Interviewer: The target is an acylphosphatase from Lachnospiraceae, possibly a single domain of it: MTIRRYYKVYGEVQAVGFRHFSKVVADEYHLTGYVRNEYDGSVTIEVQGEEDIVRNFLEEVEKVSYHIEISRFSWENLAICSQETSFSIL
The starting binder is a nanobody, numbered sequentially along its chain: QVQLVESGGGLVQPGGRLRLSCAASGFTVSSASMQWYRQSPGTERELVAAIIAGTGETDYGDSVKGRFTISRDNAKTTVYLEMNSLKPEDTATYYCSALIGLRHYWGRGTQVTVSS

Predicted starting complex, target first:
């Protein structure tokens, strides 16, 4: 089942590599969406694809990252964006 | 089998420049996320620069942004790190890494020493 999920992520998450590895993981699993650093030091992600992968997305990114520590996050399921074909670093 | 061999390290004066090369084999370079890391004795390995598979978007550590450039040459199966305006704090062993199937593969490293 395809879902779309919003994540807001806190911690040592604006270090170099988090957005890069988010895209690497998304591309490996054929997910679409985006990742963006926010001015408050948090990171926003919208990620869409296979439900099990989307639910585990942050864990997968953390596994391949160095110097990244997620201290907490929040999430919300969103409507599918059916025309989206890629995962972008914003 | 995946192999990564770094070269181009050496001793340079502050303000100097070097170009590191990472000769890659056993995979398609353009299809992998490629990175340069560095490590000084007693510290953790830190990400210096990365280039995304396919599109070639790049990202850099704050301490090297504007001074270092990562690039790749798919025909030569080689990834480069162009290092300009070198500082003593850039002294480290530099490692090339390929992220393939969400697994890191590492080269053996090349030493860069920046000192008078």
């Amino acid at each position: 089942m395809t879902i779309r999920r919003y994540y807001k992520v806190y911690g040592e998450v604006q270090a170099v590599g988090f957005r890069h590895f988010s895209k690497v993981v998304a591309d490996e699993y054929h997910l679409t969406g985006y990742v963006r650093n926010e001015y408050d030091g948090s990171v926003t992600i919208e990620v869409q694809g296979e439900e099990d992968i989307v639910r585990n997305f942050l864990e997968e990114v953390e596994k391949v990252s160095y110097h990244i520590e997620i201290s907490r996050f929040s999430w919300e399921n969103l409507a599918i964006c059916s025309q989206e074909t890629s995962f972008s670093i914003l | 089998q995946v192999q990564l061999v770094e070269s181009g390290g050496g001793l340079v004066q502050p303000g100097g420049r070097l170009r590191l090369s990472c000769a890659a084999s056993g995979f398609t370079v353009s299809s992998a996320s490629m990175q340069w890391y560095r490590q000084s004795p007693g510290t953790e390995r830190e990400l210096v620069a990365a280039i995304i598979a396919g599109t070639g978007e790049t990202d850099y550590g704050d301490s090297v942004k504007g001074r270092f450039t990562i690039s790749r040459d798919n025909a030569k199966t080689t990834v480069y790190l162009e290092m300009n305006s070198l500082k003593p704090e850039d002294t480290a062993t530099y490692y090339c890494s390929a992220l393939i199937g969400l697994r890191h593969y590492w080269g053996r490293g090349t030493q860069v020493t920046v000192s008078s």
Where do they meet?

Designer: Mainly along a target helix bearing Arg19, His20, Phe21 and Val24, and a loop bearing Tyr66 and His67. The binder's CDR1 and CDR2 gather around target His20, its CDR3 lies against Phe21 and Val24, and its framework meets the loop. All structures and affinity changes here are computed predictions, with nothing measured.

Interviewer: What does I52H/G101R do?

Designer: Predicted affinity rises. In CDR2, His52 keeps isoleucine's contacts with target His20 and Lys23, and its polar ring adds a hydrogen bond to Asp27. In CDR3, Arg101 reaches target Glu28, which glycine only grazed. Either could contribute, and this variant becomes the parent sequence.

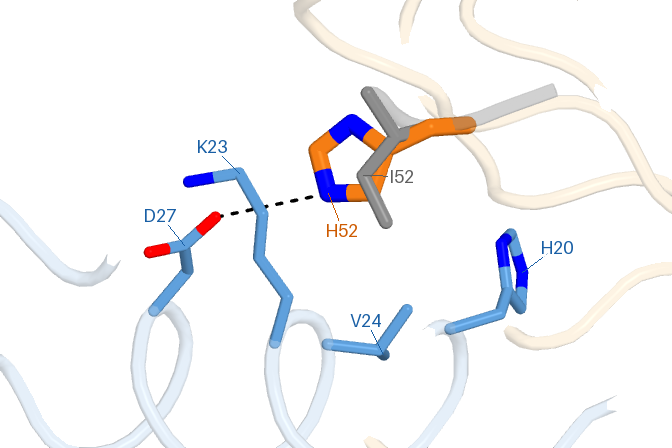
I52H beside target His20, Lys23, Val24 and Asp27, with the old side chain gray, the new one orange and the target's residues blue. Here and below, any dashes link polar atoms that lie close in one sampled model; a bond that most other predictions lack is treated as absent in the text.

Interviewer: And G54L/R101G?

Designer: Predicted affinity falls sharply. Restoring glycine at binder position 101 gives up the packing against target Glu28, while position 54 has no lasting contact as glycine or leucine. That hardly explains so large a drop. Leucine might strain CDR2, but the two mutations cannot be separated here.

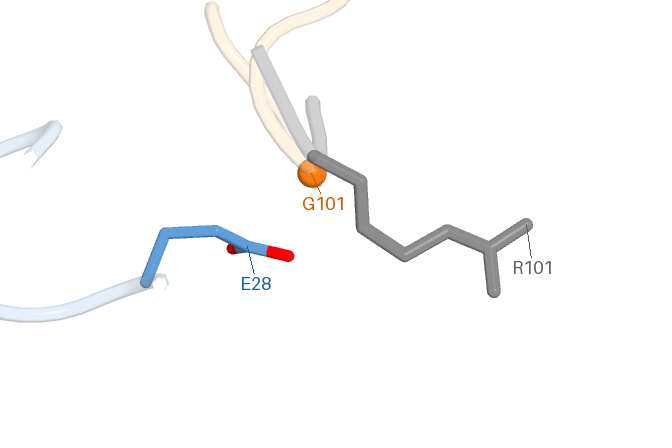
R101G near target Glu28.

Interviewer: What about I51S/E57Y/L102K?

Designer: There is a large fall in predicted affinity, and no reliable binding pose emerges. The binder's Ile51 and Glu57 were marginal to the interface, but its Leu102 lay against target Val24, Val25, Glu28 and Tyr29. A charged lysine plausibly suits that largely hydrophobic patch poorly, although the other mutations may matter too.

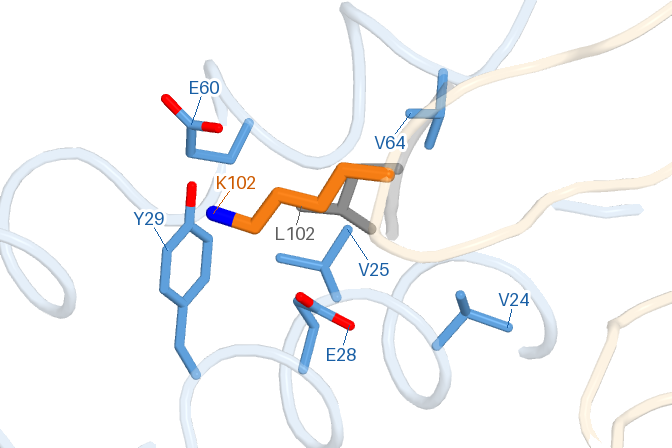
L102K laid onto the parent's pose, with target Val24, Val25, Glu28, Tyr29 and Val64.

Interviewer: How does L99V/H104F fare?

Designer: Predicted affinity falls. The binder's Leu99 fitted against target Phe21, Val24 and Val64, whereas the shorter valine only skims the first two. Binder Phe104 keeps the contact with Phe21 and touches Val64, but loses histidine's contact with Tyr66 and its hydrogen bond to the Val64 backbone. Either change could be costly.

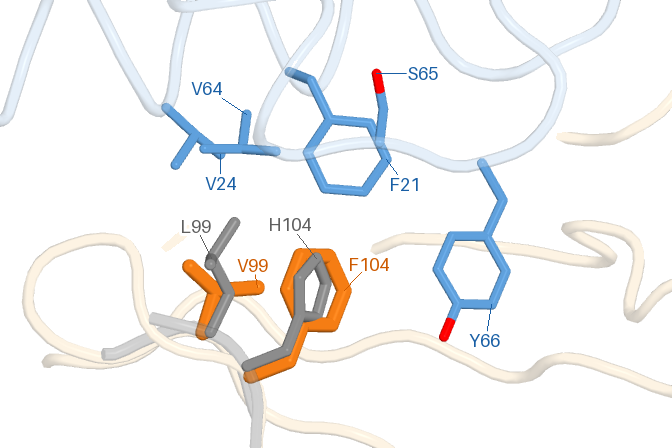
H104F and L99V among target Phe21, Val24, Val64 and Tyr66.

Interviewer: What happens with S33P/Q35N/T55I?

Designer: Predicted affinity drops steeply, leaving the pose uncertain. In the parent sequence, Ser33 hydrogen-bonds to target His20, Gln35 rests on Phe21, and Thr55 just brushes Lys23. Proline removes a hydroxyl and constrains the backbone, while asparagine has less reach than glutamine. Both could disturb CDR1, but neither is tested alone.

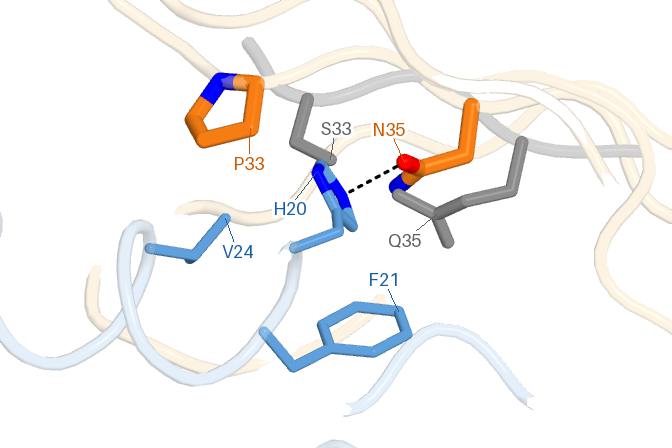
S33P and Q35N near target His20, Phe21 and Val24.

Interviewer: And S31T/H52I/H104M?

Designer: This gives a large fall in predicted affinity. Binder Ile52 still touches target His20 and Lys23 but cannot hydrogen-bond to Asp27. Met104 keeps only the Phe21 contact, and position 31 stays clear of the target. The binder's Tyr37 also trades its packing on target Tyr66 for a hydrogen bond to the Val16 backbone, so the cause is hard to place.

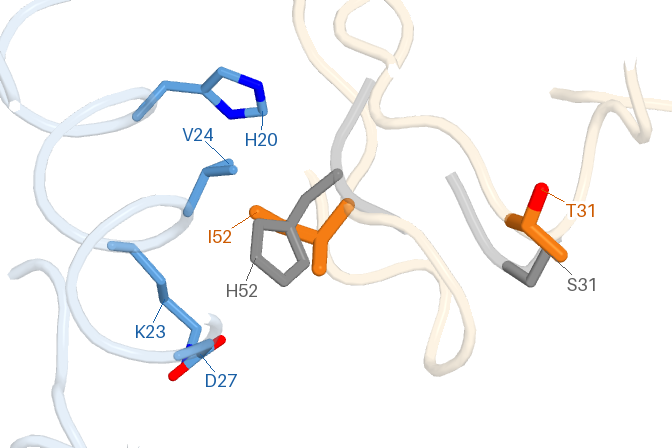
H52I and S31T, with target His20, Lys23, Val24 and Asp27.

Interviewer: What does L99F do alone?

Designer: Predicted affinity falls a long way, and the binder finds no convincing pose. Phenylalanine is hydrophobic like leucine, so shape is the likely problem. The space between target Phe21, Val24 and Val64 may be too tight for a rigid ring.

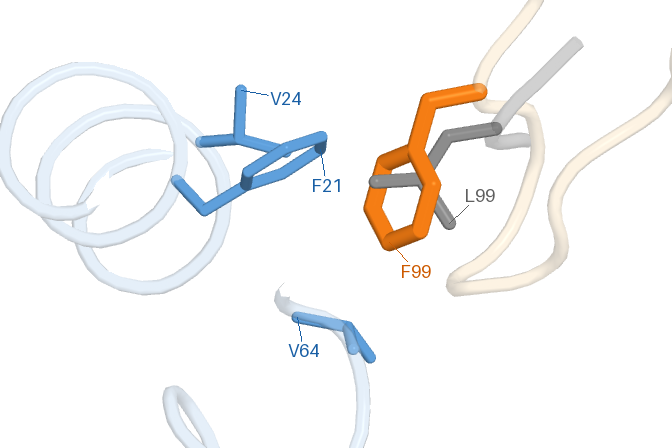
L99F beside target Phe21, Val24 and Val64.

Interviewer: What about I51Y/E57F/H104M?

Designer: Predicted affinity rises, making this the new parent sequence. Binder Glu57 scarcely reached target Ile89, but Phe57 lies against Arg19, His20 and Ile89. An aromatic face suits such neighbors and probably helps. Tyr51, like isoleucine, only grazes target His20. Met104 again keeps just the Phe21 contact, so histidine's backbone hydrogen bond is dispensable in this setting. Nearby, the binder's Gln35 takes over from Ser33 in hydrogen-bonding to target His20.

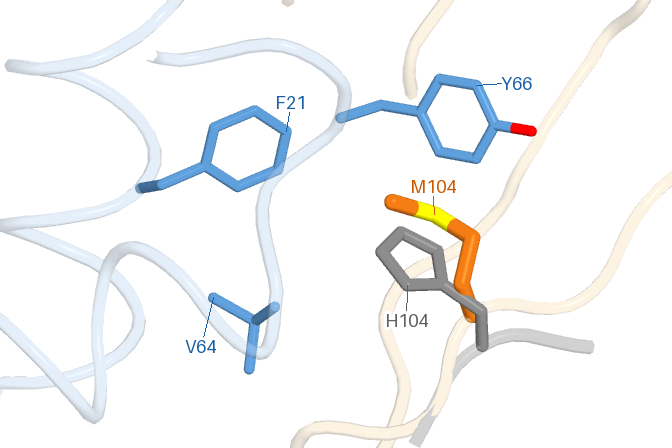
H104M with target Phe21, Val64 and Tyr66.

Interviewer: How does L102R compare?

Designer: Predicted affinity falls heavily, with no dependable pose. Binder Leu102 was covering target Val24, Val25, Glu28, Tyr29 and Val64. Arginine might seem a good partner for Glu28, but this lone mutation suggests that hydrophobic fit matters more there, consistent with the earlier lysine variant.

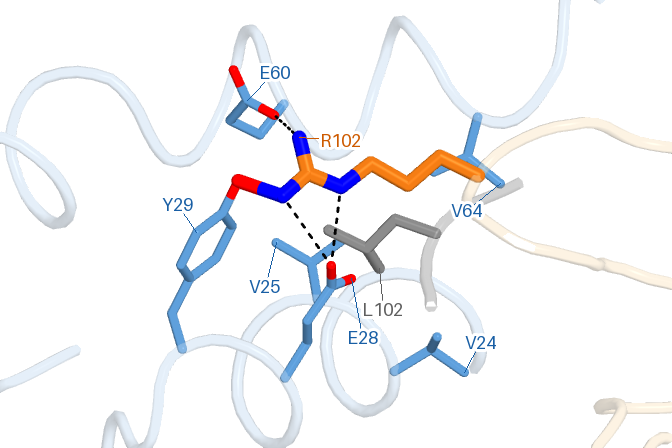
L102R among target Val24, Val25, Glu28, Tyr29 and Val64.

Interviewer: And D59Q/L99K?

Designer: Again predicted affinity falls sharply, and the pose is unresolved. Neutral glutamine cannot form the salt bridge that binder Asp59 made with target Arg19. Lysine brings a charge to where binder Leu99 met target Phe21, Val24 and Val64. Either could account for the loss.

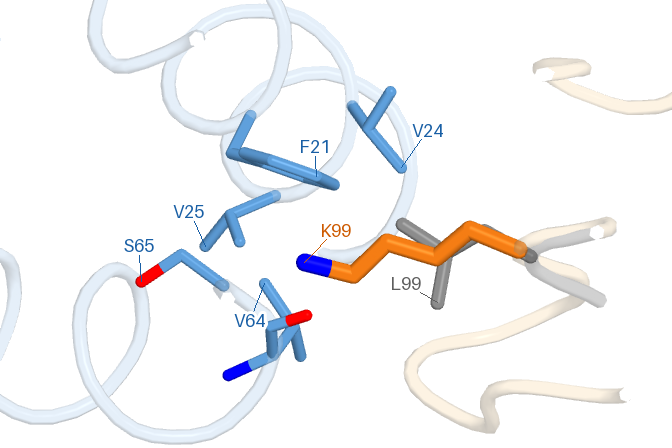
L99K laid onto the parent's pose, with target Phe21, Val24 and Val64.

Interviewer: What does F57M change?

Designer: The fall in predicted affinity is large. Binder Met57 still reaches target Ile89 but loses Arg19 and His20. As the only mutation, it shows that hydrophobicity alone is not enough here. The flat ring apparently spans the three residues in a way a flexible chain does not.

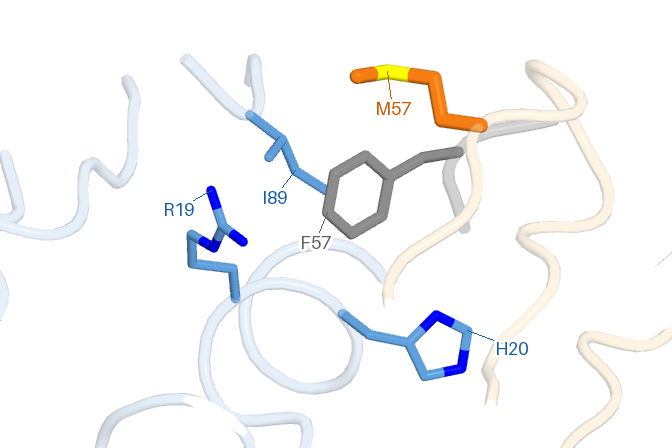
F57M near target Arg19, His20 and Ile89.

Interviewer: What about Y51I/H52F/F57E?

Designer: Predicted affinity drops a great deal. Binder Glu57 gives up the ring's contacts and merely brushes target Lys23, while Ile51 has no lasting contact. Phe52 touches target His20 and Ile89 as well as Lys23, but those additions do not rescue the variant. Losing Phe57 is a likely contributor, given the methionine result.

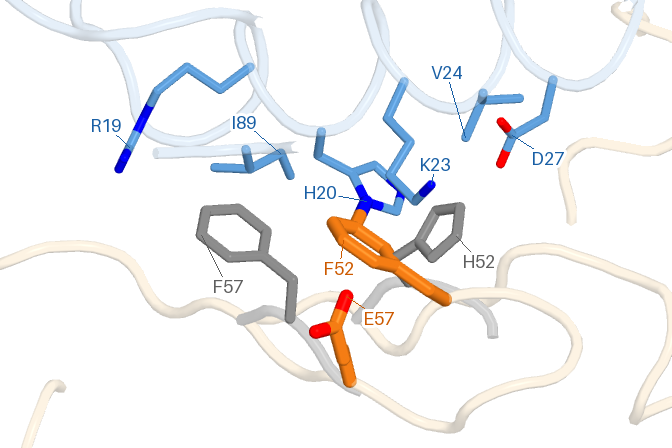
H52F and F57E with target Arg19, His20, Lys23 and Ile89.

Interviewer: And S33A?

Designer: Predicted affinity rises, and the mutation joins the parent sequence. Binder Ser33 no longer had its hydrogen bond, and alanine likewise only skims target His20 and Val24. The binder's Gln35 now also packs against His20. Removing a hydroxyl with no partner on the target may help, though the contacts change little.

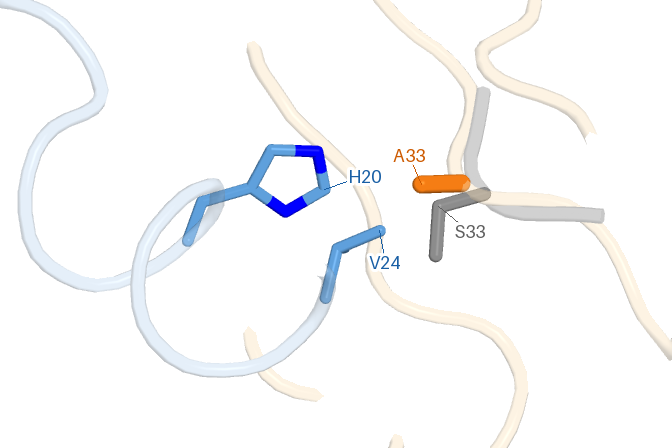
S33A beside target His20 and Val24.

Interviewer: How about R101A?

Designer: Predicted affinity is essentially unchanged, so the parent sequence keeps arginine. By now binder Arg101 only grazes target Glu28, as does alanine. A long, charged side chain seems unnecessary at this position.

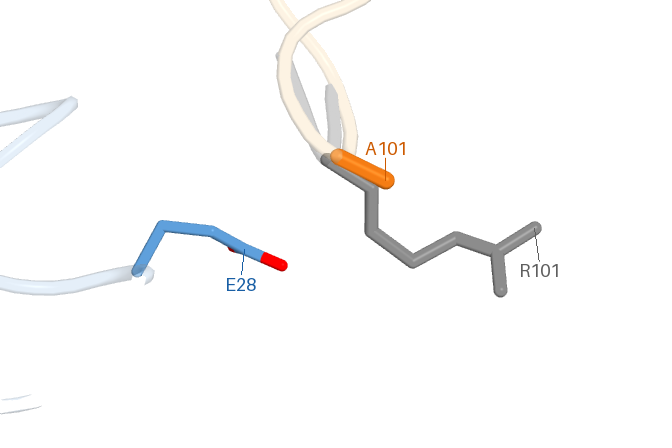
R101A near target Glu28.

Interviewer: What does Y51W/D59F/L99V do?

Designer: Predicted affinity falls. Binder Phe59 exchanges the salt bridge with target Arg19 for packing on Ala15 and Gly17. Val99 touches target Val24 and Val64 but not Phe21, and Trp51 stays peripheral. Binder His52 regains its hydrogen bond to target Asp27, apparently too little to offset the losses.

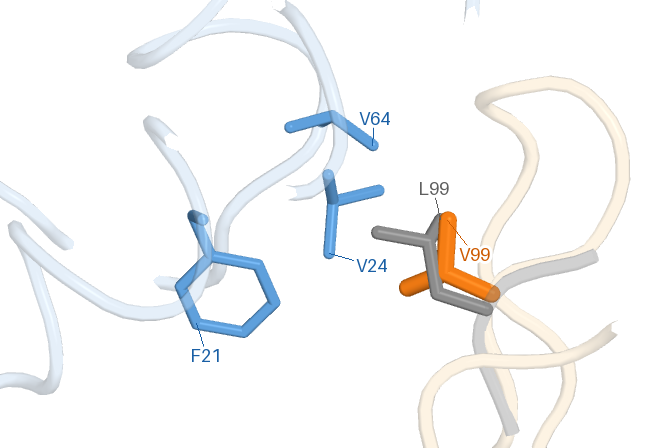
L99V with target Phe21, Val24 and Val64.

Interviewer: And Y51L/F57V?

Designer: It brings a fall in predicted affinity. Binder Leu51 only skims target His20, as tyrosine did, while the small Val57 loses steady contact altogether. The neighboring Thr58 now touches target His20 and Ile89 and hydrogen-bonds to His20, which may partly make up for the missing ring.

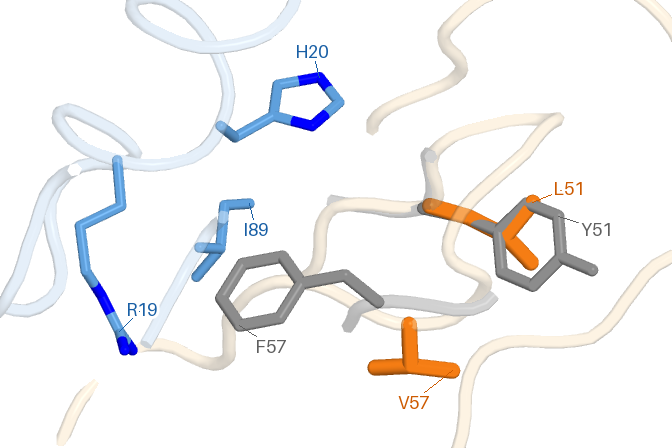
F57V and Y51L, with target Arg19, His20 and Ile89.

Interviewer: What about D59A/L99H/L102S?

Designer: Predicted affinity falls steeply, and no pose can be trusted. Alanine removes the charge that paired with target Arg19, and polar side chains replace both binder leucines on the patch around target Val24 and Val64. Each change is a plausible cost, but their shares are unknown.

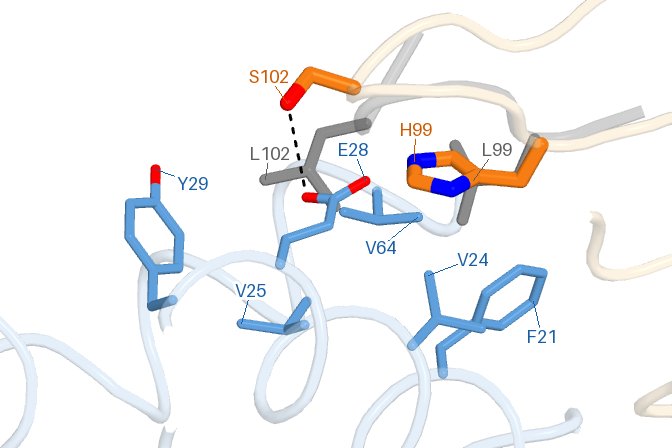
L102S and L99H among target Phe21, Val24, Val25, Glu28, Tyr29 and Val64.

Interviewer: Which design comes out best overall?

Designer: The one carrying S33A/I51Y/I52H/E57F/G101R/H104M. Its predicted affinity is far above that of the starting binder, and its interface is modelled with confidence. Its sequence is: QVQLVESGGGLVQPGGRLRLSCAASGFTVSSAAMQWYRQSPGTERELVAAYHAGTGFTDYGDSVKGRFTISRDNAKTTVYLEMNSLKPEDTATYYCSALIRLRMYWGRGTQVTVSS

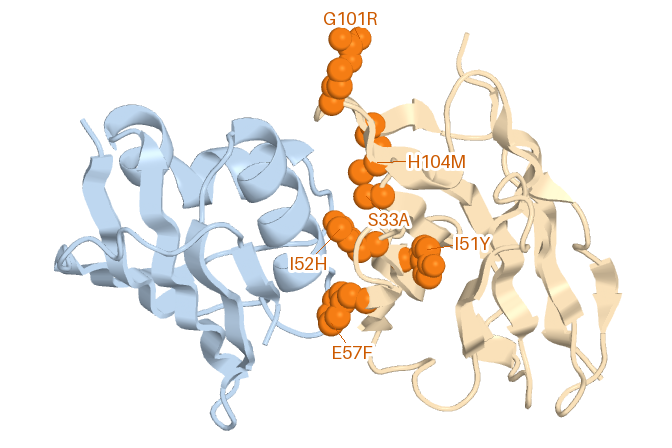
The whole final complex, with the target pale blue, the binder pale orange and the side chains that differ from the start as orange spheres.

Interviewer: So what does this target want from a binder?

Designer: The predictions favor leucine at binder positions 99 and 102, covering the hydrophobic patch of target Phe21, Val24, Val25, Tyr29 and Val64, and phenylalanine at 57, spanning target Arg19, His20 and Ile89. Single mutations support all three.

With less direct evidence, they favor binder Asp59 paired with target Arg19, His52 beside Lys23, and Gln35 against His20 and Phe21. The binder's Met104 also touches Phe21, and its framework Tyr37 and Trp106 rest on target Tyr66. Alanine is preferred to serine at binder position 33, while 101 accepts arginine or alanine.

The things to avoid are a bulky ring at 99, a positive charge at 102, and loss of the ring at 57. Variants that shorten Leu99, make either leucine polar or remove the charge at 59 also have lower predicted affinity, though always alongside other mutations.